Designing a minibinder against Archangium thioredoxin

The target is thioredoxin from Archangium: MATIEIGKDDFKDIVSKEGIVILHWWAVWCGPCHSFSPVFEQASEQYPDIRFGKIDIEKEPELADAFAVRSLPTVMALRDGLMLFERAGELSAAELEELIRQVRALDMNEVRQRVVELRSQQ

The starting binder is: QPIRLSVTIEHEGKTYEASPDDPDNVAVNEFDEDDDDEARPIYLFKDKEDGKKYRAYYDAKKGEYVITEINQ

All structures and effects below come from a computer model, and are plausible predictions that no experiment has checked.

What does V28Y+N29F+A39I do? Binder V28 touches target L82 and V115, N29 meets target L78 and forms a backbone hydrogen bond with G81, and A39 rests on target F11 and F67.

Result: The mutant is predicted to boost binding and becomes the reference, the design that further substitutions build on. Y28 adds a hydrogen bond to target R119, F29 trades its backbone bond for target F67 and M83, and I39 also reaches target K8 and L63. Larger side chains probably cover this mostly nonpolar surface better, though none earns the credit alone.

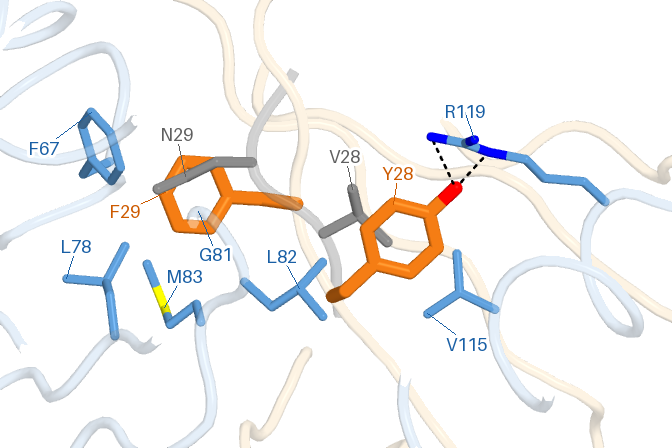
N29F and V28Y near target F67, M83 and R119, with old side chains gray, new ones orange and target residues blue. Only one of the repeated predictions is pictured each time, with dashes for its possible hydrogen bonds; the text follows the consensus of the predictions, so the two can differ.

How does P2W+P23Q+F31L+I39M compare? Binder P2 grazes target R87, P23 meets target R114, F31 lies against target F11 and K12, and I39 spans target K8, F11, L63 and F67.

Result: It scores below the reference. Q23 leaves the target, while L31 and M39 each touch only target K12. Uncovering the target's F11 patch is a likely cost.

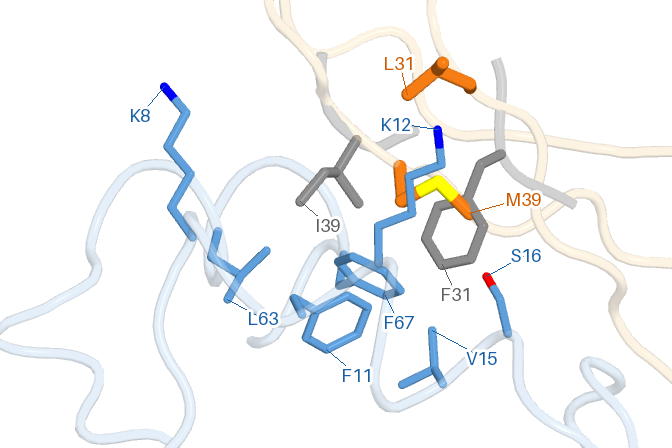
I39M and F31L near target F11, K12 and F67.

What about S6G+A27P+I67V? Binder S6 pairs its backbone with target L84 and E86, A27 brushes target M83, and I67 has no lasting contact.

Result: Predicted binding is about the same, and the reference stays. G6 keeps only the bond to target L84, and P27 skims target L82 and M83. The serine side chain seems dispensable.

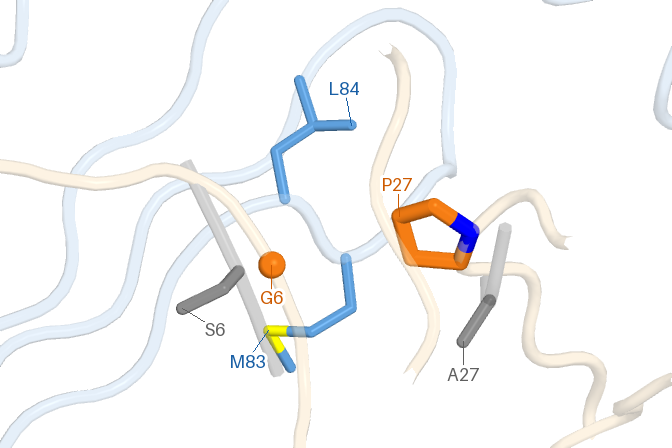
S6G and A27P near target M83 and L84.

What follows from L5Q+F45Y+I70S? Binder loop residue L5 nestles against target Q102, V103 and L106, while binder F45 and I70 graze target L118.

Result: A predicted loss. Q5 moves to target F85 and R87, and binder I3 and S6 lose their backbone bonds to the target. New bonds around binder S70 apparently cannot make up for removing a nonpolar anchor.

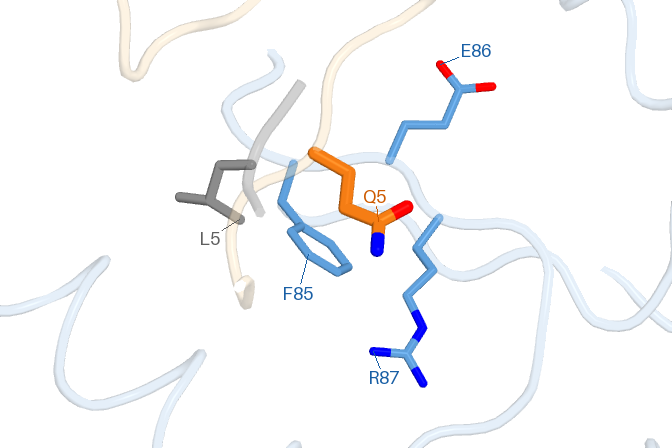
L5Q near target F85, E86 and R87, with the old binder overlaid on the new pose.

How does L5M+D21S+I39E fare? Binder L5 touches target Q102, V103 and L106, D21 has no steady partner, and I39 covers the target's F11 patch.

Result: It is predicted to weaken binding. M5 retains the leucine's partners and adds target L84, and S21 stays free, but E39 makes only glancing contacts. A carboxylate probably suits this oily patch poorly, despite the lysines beside it.

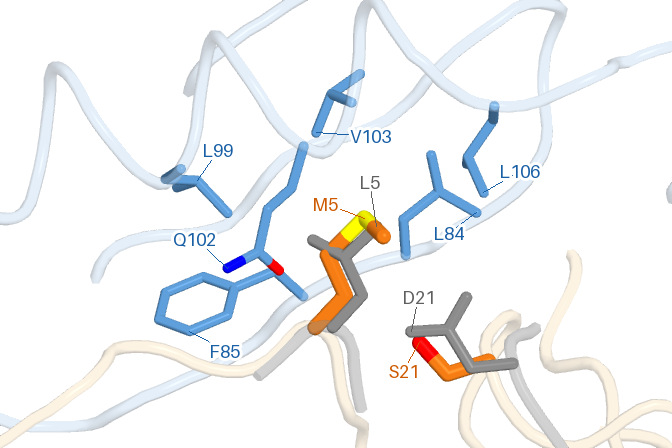
L5M and D21S, with target L84, V103 and L106.

What happens with F29Y+E30D+A60M? Binder strand residue F29 sits against target F67, L78 and M83, E30 forms a salt bridge with target R119, and A60 touches target D65.

Result: The mutant is inferior by the score. D30 and M60 preserve their predecessors' contacts, whereas Y29 only skims target L78 and G81. Its hydroxyl may be hard to bury among nonpolar side chains.

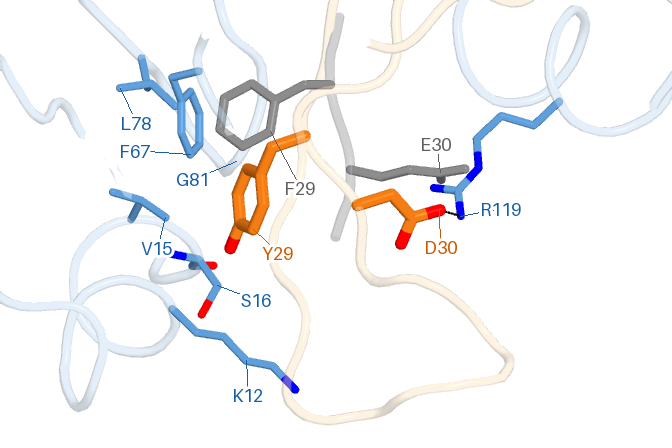
F29Y and E30D near target F67, L78 and R119.

Does I3L+F29L+Y58F change anything? Binder I3 lies among target F85, L91, E95, E98 and L99, F29 meets target F67, L78 and M83, and Y58 touches target A68.

Result: It scores level with the reference, which is kept. L3 holds target F85, E95 and L99, and F58 still meets target A68. L29 touches target V15, F67 and L78 and restores the backbone bond to G81. These sites appear to tolerate similar hydrophobic residues.

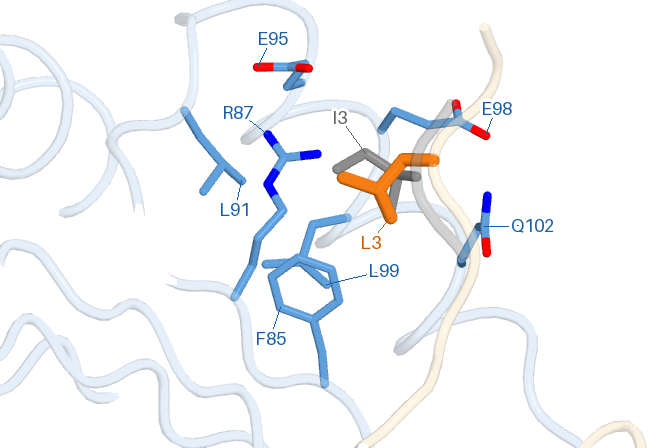
I3L near target F85, E95 and L99.

What is the effect of I3D+Y28M+F45L? Binder I3 occupies the site around target F85 and L99, Y28 contacts target L82, V115 and R119, and F45 brushes target L118.

Result: It is predicted to diminish binding. D3 exchanges its packing for a salt bridge to target R87, M28 retains only target R119, without the hydrogen bond, and L45 makes no stable contact. The new charge pair seems a poor trade for so much nonpolar contact.

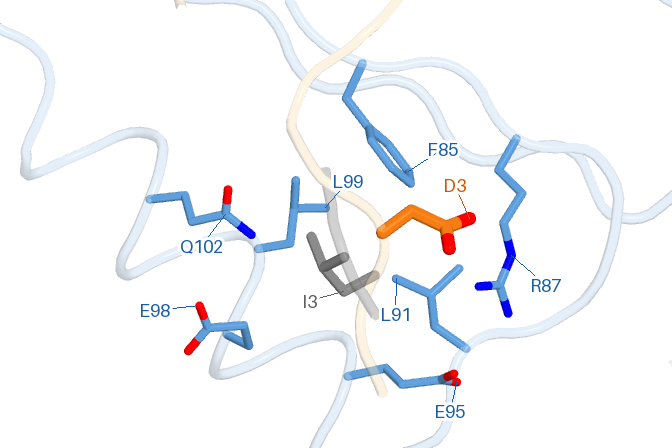
I3D near target F85, R87 and L99.

Where does Q1S+I3Y+I70K land? Binder Q1 grazes target R87 and E95, I3 lies against target F85 and L99, and I70 lightly touches target L118.

Result: It scores below the reference. K70 bonds to the backbone of target R119, but Y3 keeps only its backbone bond to target Q102. The tyrosine ring is probably too bulky for the isoleucine's site.

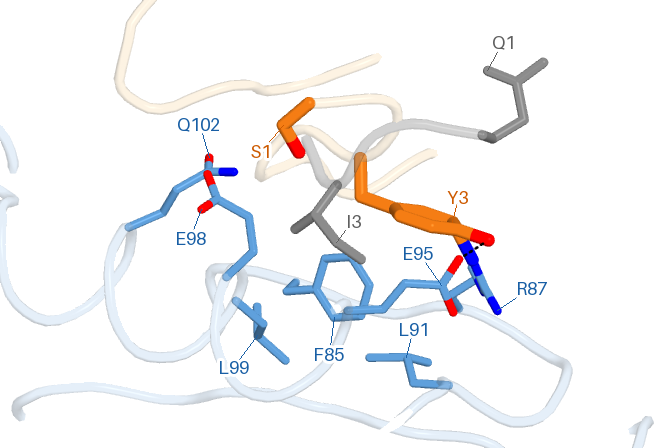
I3Y and Q1S near target F85, E98 and Q102.

What comes of T8L+P41F+I70K? Binder T8 skims target E86, strand residue P41 rests on target A66 and F67, and I70 brushes target L118.

Result: A predicted loss, although F41 reaches target F67, L78 and M83, and K70 meets target Q122. The contacts do not readily explain this outcome.

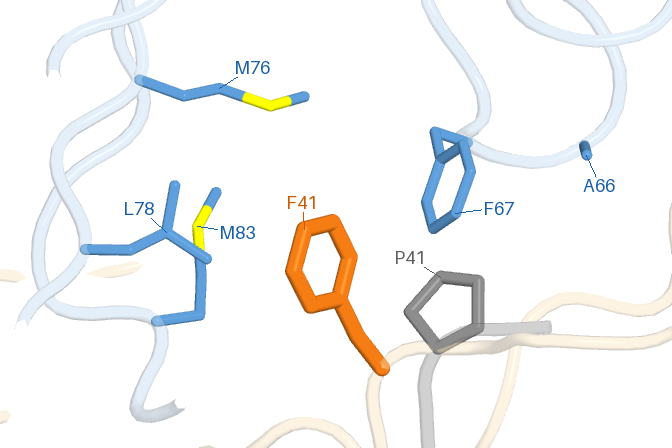
P41F near target F67, L78 and M83.

How does R4F+F45R+Y58H perform? Binder R4 grazes target F85 and Q102, F45 skims target L118, and Y58 leans on target A68.

Result: It scores far below the reference, and the model cannot place the binder reliably, so new contacts are unknown. One possibility is that a charge at strand position 45 disturbs the binder's own fold.

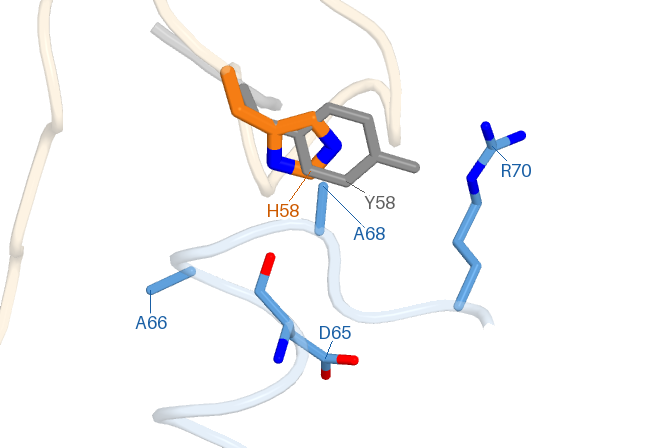
Y58H with target D65, A68 and R70.

What does R4S+S6F+Y28D+I39L bring? Binder R4 brushes target F85 and Q102, S6 pairs with target L84 and E86, Y28 meets target L82, V115 and R119, and I39 covers the target's F11 patch.

Result: A large predicted loss. D28 gains a salt bridge to target R119 but leaves V115, L39 exchanges target K8 and L63 for K12, and F6 loses the bond to target E86. Several poorer fits may add up.

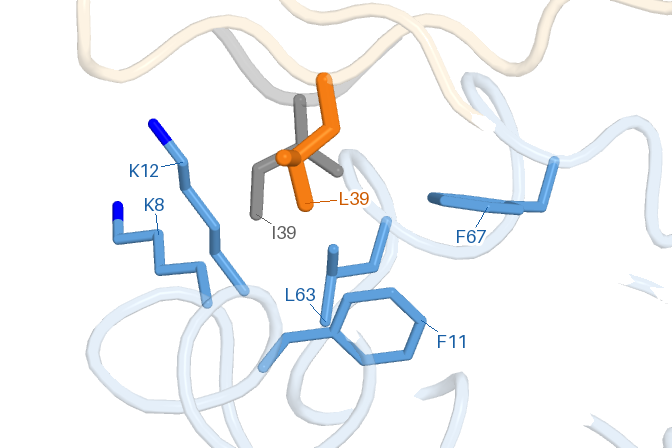
I39L near target K8, F11, L63 and F67.

And I3D+E30Q+F31M? Binder I3 sits by target F85 and L99, E30 pairs with target R119, and F31 touches target F11 and K12.

Result: This mutant is predicted to weaken binding. M31 keeps both partners, but D3 merely grazes target Q102, and neutral Q30 cannot form the salt bridge. Both losses plausibly contribute.

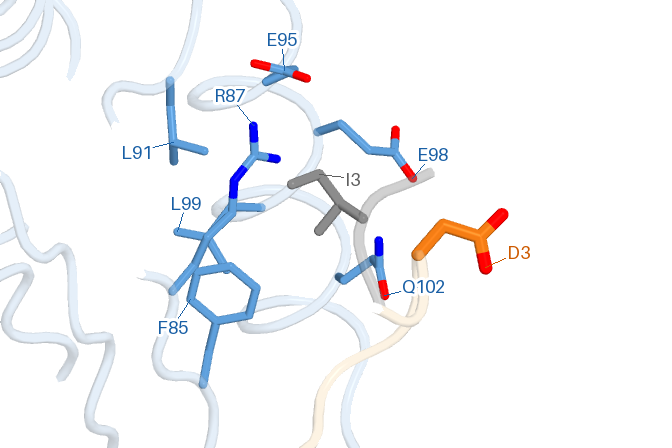
I3D near target F85, L99 and Q102.

How does L5F+S6G+V7S+Y28D turn out? Binder L5 meets target Q102, V103 and L106, S6 and V7 run along the target strand from M83 to E86, and Y28 contacts target L82, V115 and R119.

Result: It is far inferior by the score. F5 shifts to target F85, G6 and S7 largely let go of the strand, and D28 again leaves target V115 while pairing with R119. Since S6G is tolerated in an earlier mutant, the other substitutions are likelier causes.

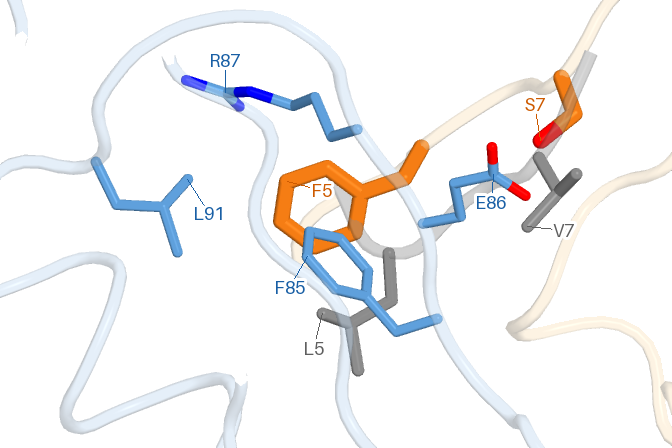
L5F and V7S near target F85 and E86, with the old binder overlaid on the new pose.

What happens with A18L+A27P+E38K+N71K? Binder loop residue A27 brushes target M83, while binder A18, E38 and N71 have no lasting target contact.

Result: It scores above the reference and replaces it. P27 settles against target M83 and L84, K71 grazes target Q121, and binder L18 and K38 stay clear. Proline may steady the loop, but A27P also appears in a mutant with no gain, so the contacts explain this only partly.

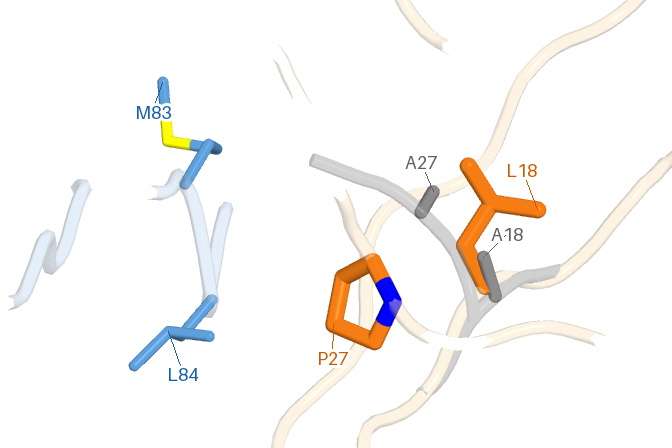
A27P and A18L, with target M83 and L84.

What does S6G+D21E+I67V do? Binder S6 has backbone bonds to target L84 and E86, while binder D21 and I67 lack steady partners.

Result: It is predicted to strengthen binding and becomes the reference. The backbone of E21 bonds to target R114, G6 keeps only the bond to target L84, and V67 stays free. S6G and I67V bring no gain in an earlier mutant, which points to D21E, though the backgrounds differ.

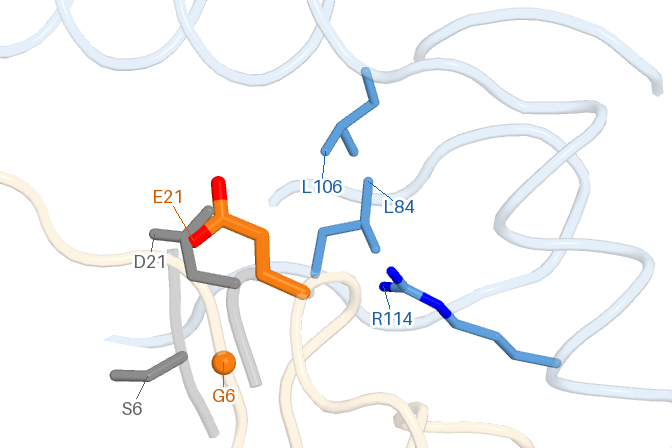
S6G and D21E near target L84, L106 and R114.

The best design carries S6G+A18L+D21E+A27P+V28Y+N29F+E38K+A39I+I67V+N71K, has a confidently modelled interface and scores far above the start: QPIRLGVTIEHEGKTYELSPEDPDNVPYFEFDEDDDDKIRPIYLFKDKEDGKKYRAYYDAKKGEYVVTEIKQ

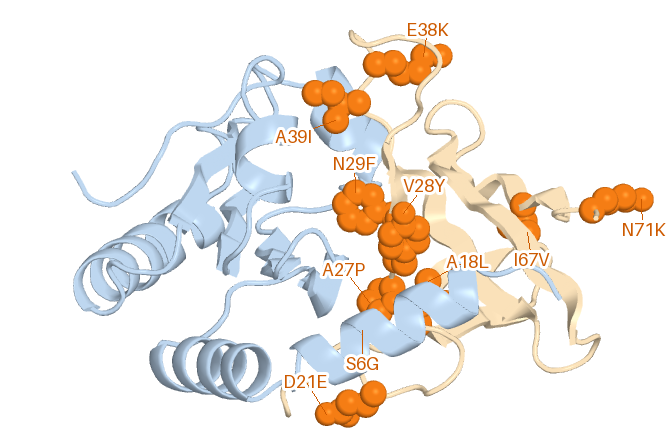
The final complex, with the target pale blue, the binder pale orange and side chains that differ from the start as orange spheres.

The predictions favor well-fitted hydrophobic side chains, supported by a few polar bonds. Near the binder's N-terminus, that means isoleucine or leucine at 3 against target F85 and L99, leucine at 5 beside target L106, a backbone bond from 6 to target L84, and valine at 7 on target M83.

Further along, they favor tyrosine at binder position 28 across target L82, V115 and R119, phenylalanine or leucine at 29 on target L78, and an acid at 30 for target R119. Phenylalanine at 31 and isoleucine at 39 cover the target's F11 patch. Proline at 27 and a backbone bond from 21 to target R114 may help.

The predictions argue against aspartate or tyrosine at binder position 3, polar residues at 5, 7 or 39, aspartate at 28 and tyrosine at 29, although each is judged only alongside other substitutions. On this target, a new salt bridge is not expected to repay lost hydrophobic packing.